# Nanobody design against bacterial ribosomal protein uS17

The starting design is a 118-residue nanobody that lies across the β-strands of uS17, a protein of the bacterial small ribosomal subunit, using all three CDR loops and part of its framework. All structures and binding outcomes here are computed predictions, not laboratory measurements.

Target sequence: MAELQKDTSAATRGENLQRHSRKTRVGMVVSDKMQKTVVVSIERRVQHPVYGKMVRRTKKLKAHDEQNEAKTGDTVRIMETRPLSKDKRWRVVEIIERAR

Starting design: QVQLQESGGGLVQAGGSLRLSCAGSGRTLLITITAWFRQAPGKEREFVSSIESDDGSTVYRDSVKGRFTIARDNAANAVYLQMNSLKPEDTAVYYCAALLFGEEGLYWGQGTQVTVSS

Predicted complex (target, then binder):
Amino acid sequence: MAELQKDTSAATRGENLQRHSRKTRVGMVVSDKMQKTVVVSIERRVQHPVYGKMVRRTKKLKAHDEQNEAKTGDTVRIMETRPLSKDKRWRVVEIIERAR
Amino acid sequence: QVQLQESGGGLVQAGGSLRLSCAGSGRTLLITITAWFRQAPGKEREFVSSIESDDGSTVYRDSVKGRFTIARDNAANAVYLQMNSLKPEDTAVYYCAALLFGEEGLYWGQGTQVTVSS
């Protein structure tokens, strides 16, 4: 019962509070070896710590994939969500292009 | 936009080697990941390997790990797939694809045929 309240009220309320600030990213799935979790490679622009110029850097993010639908090679959109585990703060919301 | 052209396919006997090339033109500086896919007749296209433009990180499907090597040559604006210890099951059309920064879809080459005879 407490989990149901958390799942329905807290999750819904948190989603509503973050609706206009939720970040989405597009990237390629580079690992699908875990249950309900994919690793997605995302490029971002960051300031180089020594030279100060803007450079492109990749980052690998764990994203939740409830149905195990995304496979390595797929292009996916992921959306920021509440922490689902220590390192998982994203979920797959769309498979933009299936590799298969 | 980019254009990708694969080359290097052909007929080879089992145990042999081939090197595929993916030559890029256009806005190739926007490429974030270049990947190889393959499709055998009557089967779904499958991921083979990828390389990230930023740090050179590579990914391989399990069945080719240790046999295939992906590498990038920035001077030639090309990505290569070195295929060693080829098996008949590697027979497929091989496609190069690229994901560009800021875009949501892949750019695809036209494919190159690899045929491995027993």
């Amino acid at each position: 019962m407490a989990e149901l309240q958390k799942d329905t009220s807290a999750a819904t309320r948190g989603e509503n509070l973050q609706r206009h600030s939720r970040k989405t990213r597009v990237g390629m799935v580079v690992s699908d070896k875990m249950q309900k979790t994919v690793v997605v490679s995302i490029e971002r622009r960051v300031q180089h710590p020594v030279y100060g110029k803007m450079v492109r850097r990749t980052k690998k993010l764990k994203a939740h994939d409830e149905q195990n639908e995304a496979k390595t090679g797929d292009t996916v959109r992921i959306m920021e969500t509440r922490p689902l585990s220590k390192d998982k703060r994203w979920r797959v919301v769309e498979i933009i292009e299936r590799a298969r | 936009q980019v254009q990708l052209q694969e080359s290097g396919g052909g007929l080879v006997q089992a145990g042999g080697s081939l090197r595929l090339s993916c030559a890029g033109s256009g806005r190739t500086l926007l490429i974030t990941i270049t990947a190889w896919f393959r499709q055998a007749p009557g089967k779904e296209r499958e991921f083979v390997s990828s390389i990230e433009s930023d740090d050179g990180s590579t990914v391989y499907r399990d069945s080719v790990k240790g046999r295939f090597t992906i590498a990038r040559d920035n001077a030639a604006n090309a990505v290569y797939l070195q295929m060693n210890s080829l098996k008949p099951e590697d027979t497929a059309v091989y496609y190069c694809a690229a994901l560009l920064f800021g875009e949501e879809g892949l750019y695809w080459g036209q494919g190159t045929q690899v045929t491995v005879s027993s």

Residues are numbered sequentially along each chain, not by an antibody scheme. At the centre of the interface, binder Ile33, Ala35 and Leu106 gather around target Met28. In CDR3, Leu106 also meets target Glu97, Glu104 pairs with target Arg77, and Phe101 rests against target Glu43 and Arg45. In CDR2, Glu52 reaches target Ser41 and Lys60, while Asp54 sits against target Arg57 and Thr58. The framework's Phe37 and Phe47 cover the area around target Gly73.

1. Leu106 to Asp. With this change in place, the binder is predicted to hold the target far more loosely than the starting design does. Leu106 lies against target Met28 and Glu97 and hydrogen-bonds to Glu97 through its backbone, whereas the Asp candidate has no reliable placement. A likely reason is that Asp takes nonpolar cover away from the methionine and brings a negative charge beside the glutamate. The change is dropped.

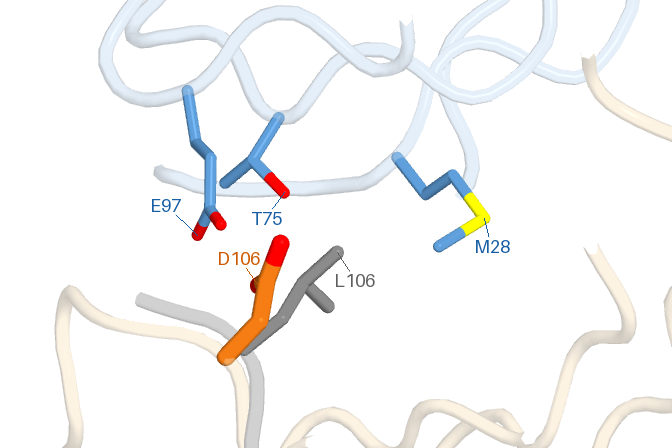
Leu106 to Asp, overlaid on the earlier pose, with the old side chain in gray, the new one in orange and target Met28, Thr75 and Glu97 in blue. Throughout, dashed lines are the polar contacts of just the one model drawn; only those that persist from model to model count as bonds in the text.

2. Leu106 to Ile. In the prediction, this candidate looks like a much worse binder than the starting design. Ile matches Leu in size and nonpolar character, yet the fit against target Met28 and Glu97 gives way to an uncertain pose. Shape seems to matter here: Ile branches next to the backbone, which may disturb both the packing and the backbone hydrogen bond. Leu106 stays.

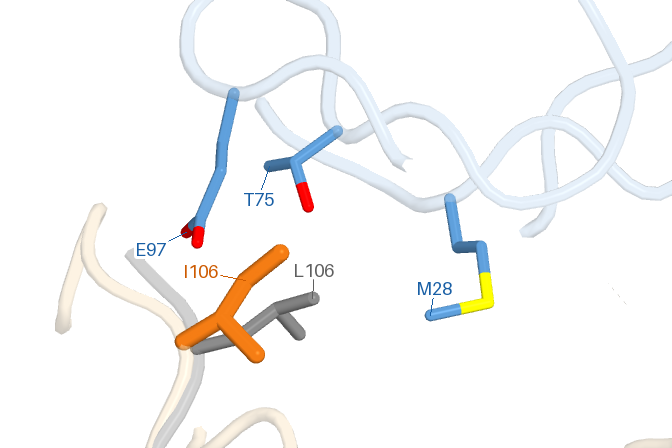
Leu106 to Ile, overlaid on the earlier pose beside target Met28, Thr75 and Glu97.

3. Glu104 to Val. Predicted binding goes down sharply. Glu104 forms a salt bridge with target Arg77 and leans on target Val26 and Ile96. Val might suit those two nonpolar neighbours, but it cannot pair with the arginine, which may be why no convincing complex emerges. The starting design is kept.

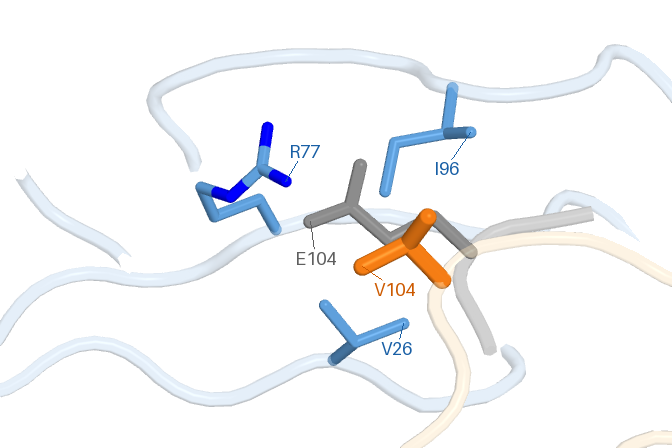
Glu104 to Val, with target Val26, Arg77 and Ile96.

4. Glu104 to Leu. Carrying this change, the binder is expected to attach far less firmly. Leu comes closer than Val to the reach of Glu, but again the binder cannot be placed with confidence. Together, the two candidates suggest that nonpolar surface offered to target Val26 and Ile96 does not replace the charge pairing with target Arg77. Glu104 stays.

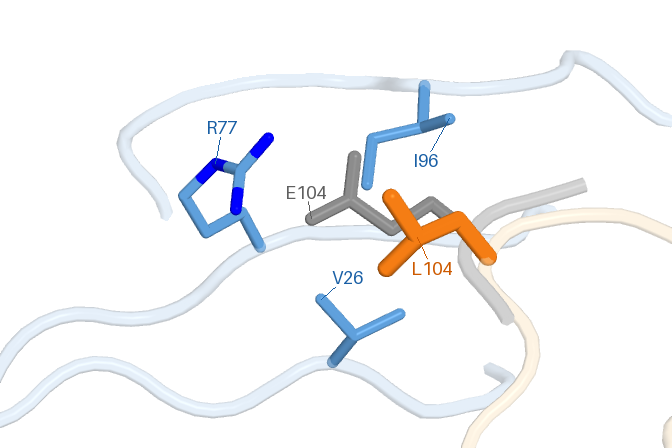
Glu104 to Leu, with target Val26, Arg77 and Ile96.

5. Leu106 to Ala. Modelling suggests that the binder loses much of its affinity. No dependable pose is found, and a methyl group is probably too short to span target Met28 and Glu97 as Leu does. With charged, differently branched and small replacements all faring badly, the site appears to need a close fit. The starting design remains the best design so far.

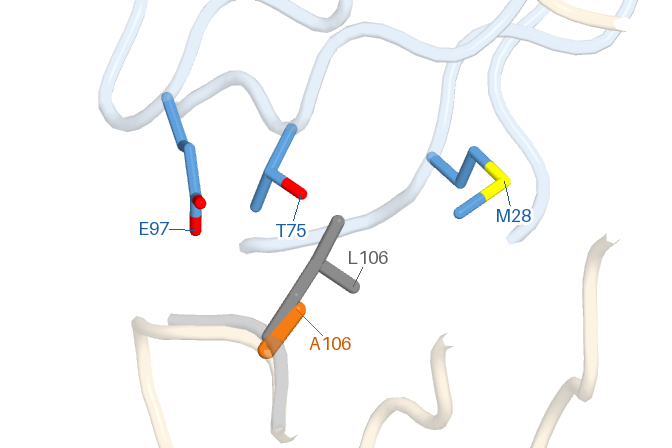
Leu106 to Ala, overlaid on the earlier pose beside target Met28, Thr75 and Glu97.

6. Asp54 to Gly. Once this change is made, the binder is predicted to bind more tightly. Asp54 contacts target Arg57 and Thr58, with hydrogen bonds to both the side chain and the backbone of Thr58. Gly only grazes Thr58, but binder Ile31 gains a backbone hydrogen bond to target Arg56. The local loss of contacts does not explain the gain, though glycine's flexibility may let the loops settle better against the strand. This candidate becomes the best design so far.

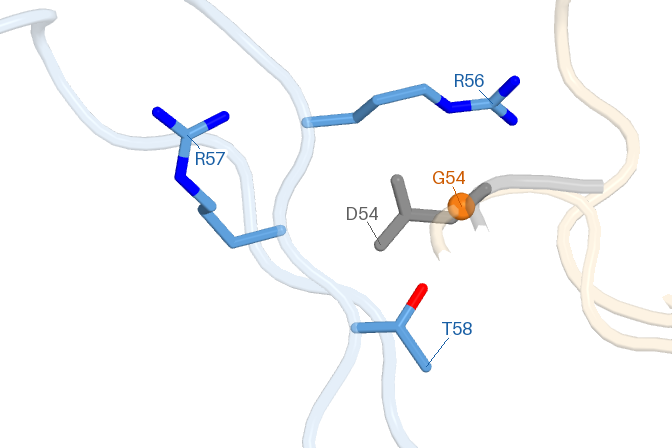
Asp54 to Gly, with target Arg56, Arg57 and Thr58.

7. Ala35 to Arg. The modelled candidate looks far weaker than the best design so far. Ala35 sits directly against target Met28, and with Arg there the binder finds no clear position on the target. There is probably no room for a long, charged side chain in this nonpolar centre. Ala35 is kept.

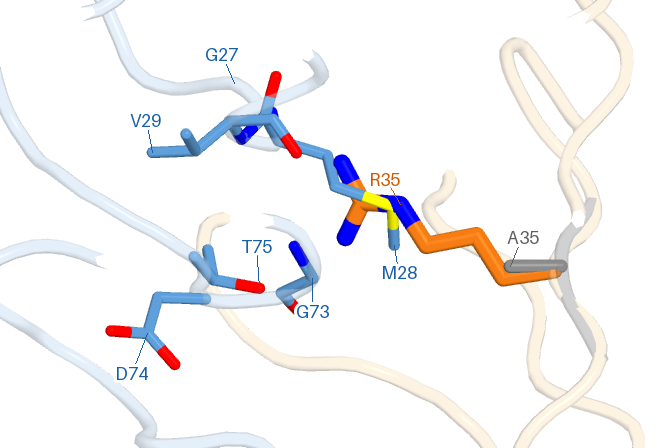
Ala35 to Arg, overlaid on the earlier pose near target Met28, Gly73, Asp74 and Thr75.

8. Glu52 to Pro. Computed binding goes up. Glu52 has a hydrogen bond to target Ser41 and a salt bridge with target Lys60, and Pro gives up both, keeping only the contact with target Thr58. Elsewhere, binder Asp55 gains a hydrogen bond to the backbone of Thr58, and binder Trp108 meets target Ala99. Proline restricts the backbone, so it may hold CDR2 in a shape worth more than the lost polar contacts. Pro52 is carried forward with Gly54.

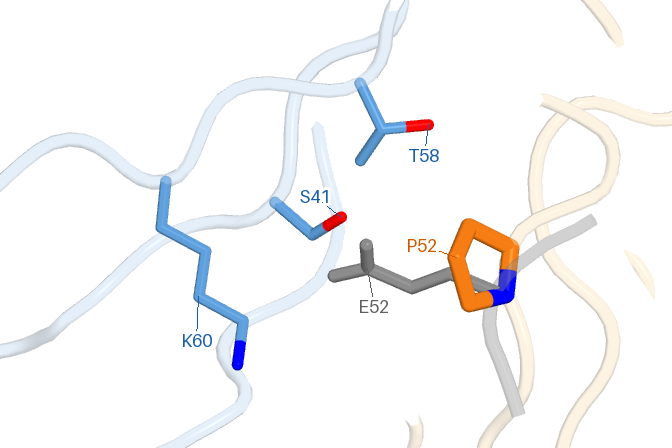
Glu52 to Pro, with target Ser41, Thr58 and Lys60.

9. Thr32 to Asp, Ser50 to Ile and Phe101 to Asp. Carrying all three, the binder is predicted to attach more firmly. Asp32 keeps the old contact with target Glu43 and adds a salt bridge with target Arg45. Asp101 lies against that same arginine, as Phe does, and also pairs with its charge. Where Ser50 hardly reaches target Val30, Ile50 covers both Val30 and Met28. Among other shifts, binder Leu29 gains a backbone hydrogen bond to target Arg45, while binder Asp55 loses its bond to the backbone of target Thr58. Better charge matching and fuller nonpolar packing are both plausible causes, but no single change can take the credit. All three are carried forward.

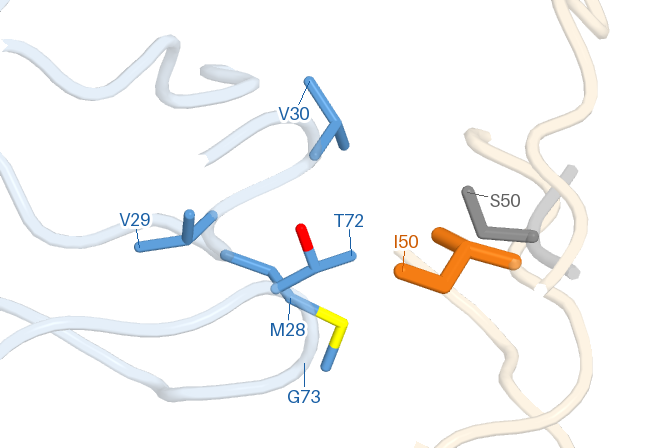
Ser50 to Ile, with target Met28, Val30, Thr72 and Gly73.

10. Pro52 to Tyr, Leu99 to Gln and Leu106 to Glu. Modelling points to a large loss of affinity. In the best design so far, Pro52 touches target Thr58, Leu99 lies over target Gly27 and Thr75, and Leu106 meets target Met28 and Glu97. The candidate has no trustworthy pose to compare. Glu106 is a reasonable suspect, given the result with Asp there, although the other changes may contribute. None is kept.

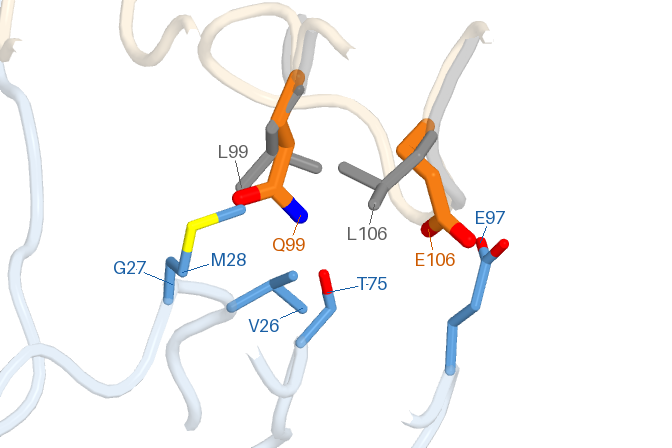
Leu99 to Gln and Leu106 to Glu, overlaid on the earlier pose near target Gly27, Met28, Thr75 and Glu97.

11. Asp55 to Tyr. With this change in place, the binder is expected to bind far more loosely. In the best design so far, Asp55 nestles against target Thr58 and hydrogen-bonds to it through both backbone and side chain. With Tyr, the placement becomes uncertain, perhaps because a bulky ring cannot reproduce that short-range polar fit. Asp55 stays.

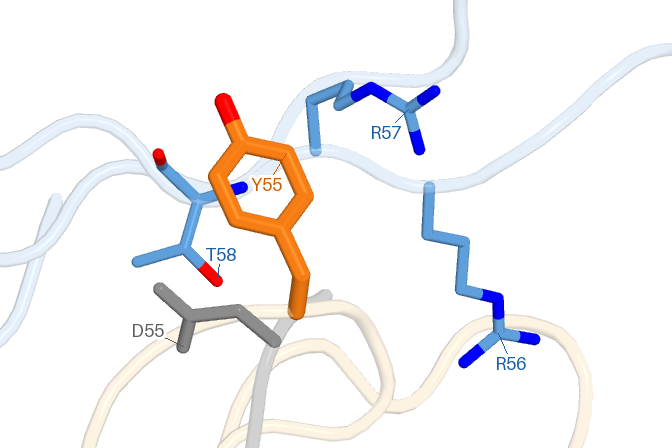
Asp55 to Tyr, overlaid on the earlier pose beside target Arg56, Arg57 and Thr58.

12. Asp32 to Thr, Pro52 to Trp and Asp101 to Phe. As modelled, this looks like a much poorer binder than the best design so far. The two reversions remove both acidic partners of target Arg45, and Trp puts a large ring where Pro meets target Thr58. No reliable complex results. Since Thr32 and Phe101 are compatible with a defined pose in earlier designs, suspicion falls on Trp52, but it is not tested alone. The candidate is set aside.

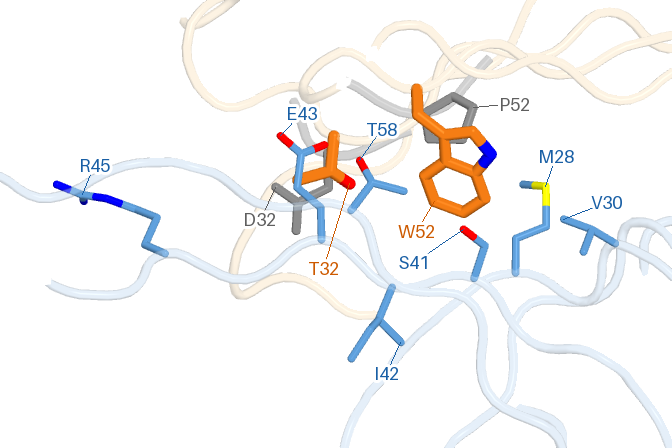
Pro52 to Trp and Asp32 to Thr, with target Ser41, Glu43, Arg45 and Thr58.

13. Gly54 to Thr, Leu99 to Trp and Gly105 to Tyr. Predicted binding falls steeply. Gly54 makes backbone hydrogen bonds to target Glu43 and Thr58, Leu99 rests on target Gly27 and Thr75, and Gly105 just brushes target Glu97. Every replacement adds bulk, and the binder no longer has a well-defined position. Crowding or lost glycine flexibility could be responsible, but the effects cannot be separated. All three are dropped.

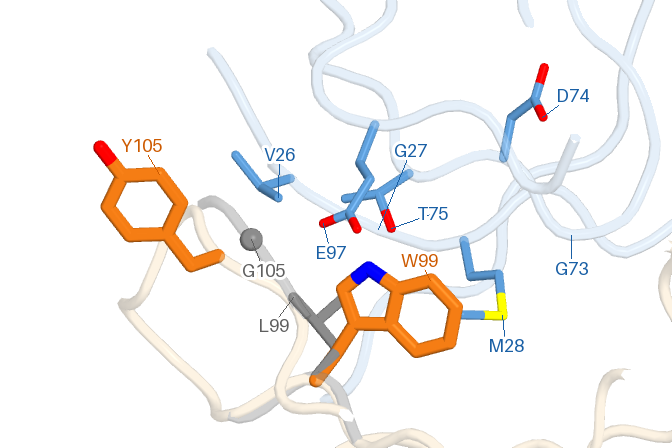
Leu99 to Trp and Gly105 to Tyr, overlaid on the earlier pose near target Val26, Gly27, Thr75 and Glu97.

14. Asp32 to Ser. Carrying this change, the binder is predicted to attach about as firmly as before. Ser keeps the contact with target Glu43 but loses the salt bridge with target Arg45. CDR2 also adjusts: binder Asp55 gains a salt bridge with target Arg57, while Gly54 and Asp55 each lose a hydrogen bond to target Thr58. The charge at position 32 thus seems dispensable, perhaps because binder Asp101 still pairs with Arg45 or because the new bridge compensates. With no clear gain, Asp32 is retained.

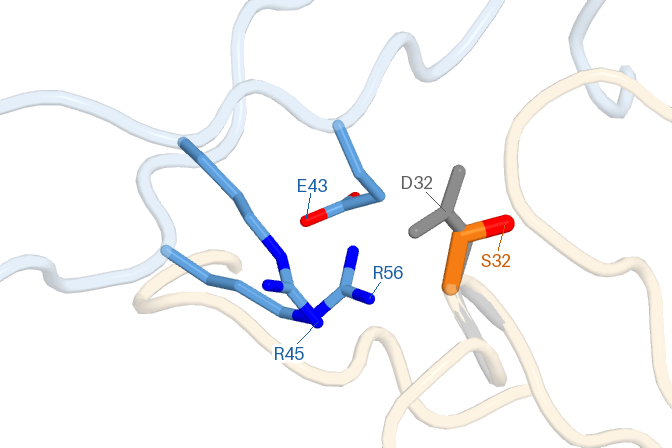
Asp32 to Ser, with target Glu43, Arg45 and Arg56.

15. Ile31 to Phe, Ser53 to Lys and Leu106 to Met. Modelling suggests a large drop in affinity. Phe31 makes no stable contact, whereas the Ile31 backbone bonds to target Arg56. Ser53 rests against that arginine, but Lys only skims it and its neighbours, possibly because the like charges repel. Binder Asp32 switches its salt bridge from target Arg45 to Arg56, and binder Pro52 leaves target Thr58. Met106 keeps the contacts of Leu, which hints that the trouble lies in CDR1 and CDR2 without showing Met to be harmless. None of the changes is kept.

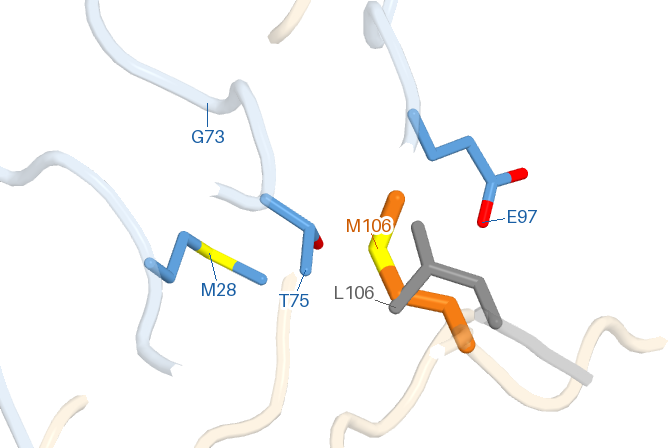
Leu106 to Met, with target Met28, Gly73, Thr75 and Glu97.

16. Pro52 to Thr. Once this change is made, the binder is predicted to bind more loosely. Thr52 contacts target Glu43 instead of Thr58, and binder Asp55 gains a salt bridge with target Lys60. As with Glu52, a design that pairs with Lys60 fares worse than its proline counterpart, which supports the idea that loop shape matters more here. Pro52 stays.

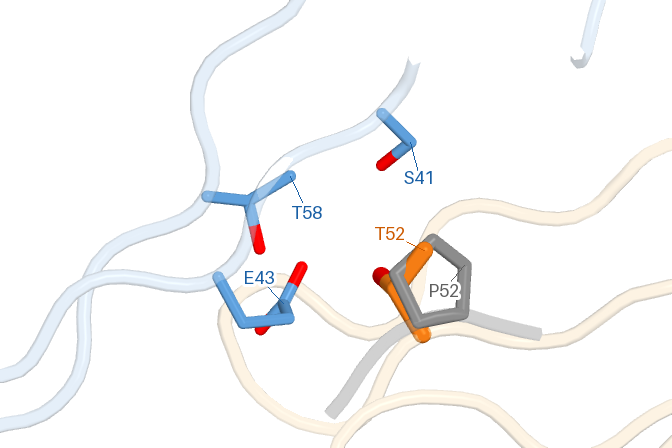
Pro52 to Thr, with target Ser41, Glu43 and Thr58.

17. Leu30 to Val, Ile50 to Met and Pro52 to Thr. In the prediction, this candidate looks like a worse binder than the best design so far. Val30 makes fuller contact with target Arg45 than Leu does, and Thr52 touches target Glu43 and hydrogen-bonds to target Thr58. However, Met50 keeps only target Val30 and loses Met28, and binder Leu29 loses its backbone bonds to target Arg45 and Arg56. Thr52 is unfavourable by itself, so the effect of the other two changes remains unclear. The candidate is dropped.

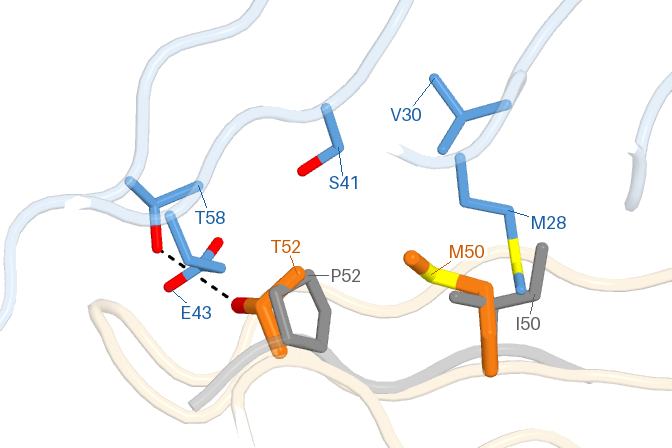
Ile50 to Met and Pro52 to Thr, with the earlier binder overlaid on the new pose near target Met28, Val30, Glu43 and Thr58.

The best design overall is candidate 9, which is predicted to bind far better than the starting design. It carries Thr32 to Asp, Ser50 to Ile, Glu52 to Pro, Asp54 to Gly and Phe101 to Asp.

Final design: QVQLQESGGGLVQAGGSLRLSCAGSGRTLLIDITAWFRQAPGKEREFVSIIPSGDGSTVYRDSVKGRFTIARDNAANAVYLQMNSLKPEDTAVYYCAALLDGEEGLYWGQGTQVTVSS

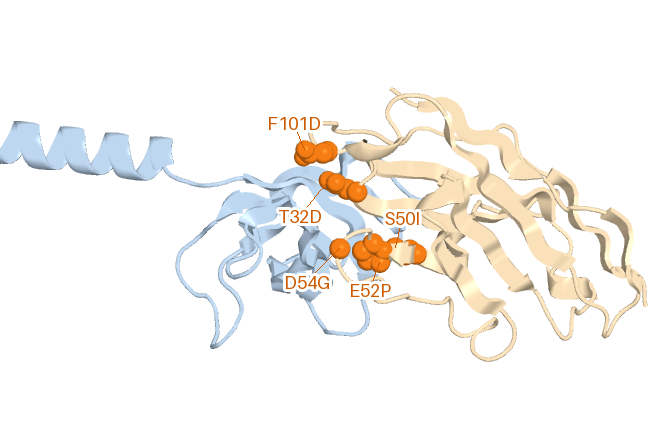
The whole final complex, with the target in pale blue, the binder in pale orange and the side chains that differ from the start as orange spheres.

The predictions favour a closely fitted nonpolar centre over target Met28 and Val30, built from binder Ile33, a small Ala35, Ile50 and Leu106. Around it, they favour acidic partners for the target's arginines: Glu104 for Arg77, and Asp101 for Arg45, with either Asp or Ser at binder position 32. The support for Ile50 and Asp101 comes only from combined changes. Along the target strand from Arg56 to Thr58, the preferred CDR2 has a rigid Pro52, a flexible Gly54 and a short, hydrogen-bonding Asp55.

The changes to avoid, on these predictions, are Asp, Ile or Ala at binder position 106, nonpolar replacements for Glu104, a long charged residue at 35, a large ring at 55 and Thr in place of Pro52. In CDR2 especially, an extra salt bridge or side-chain hydrogen bond does not by itself mean better predicted binding.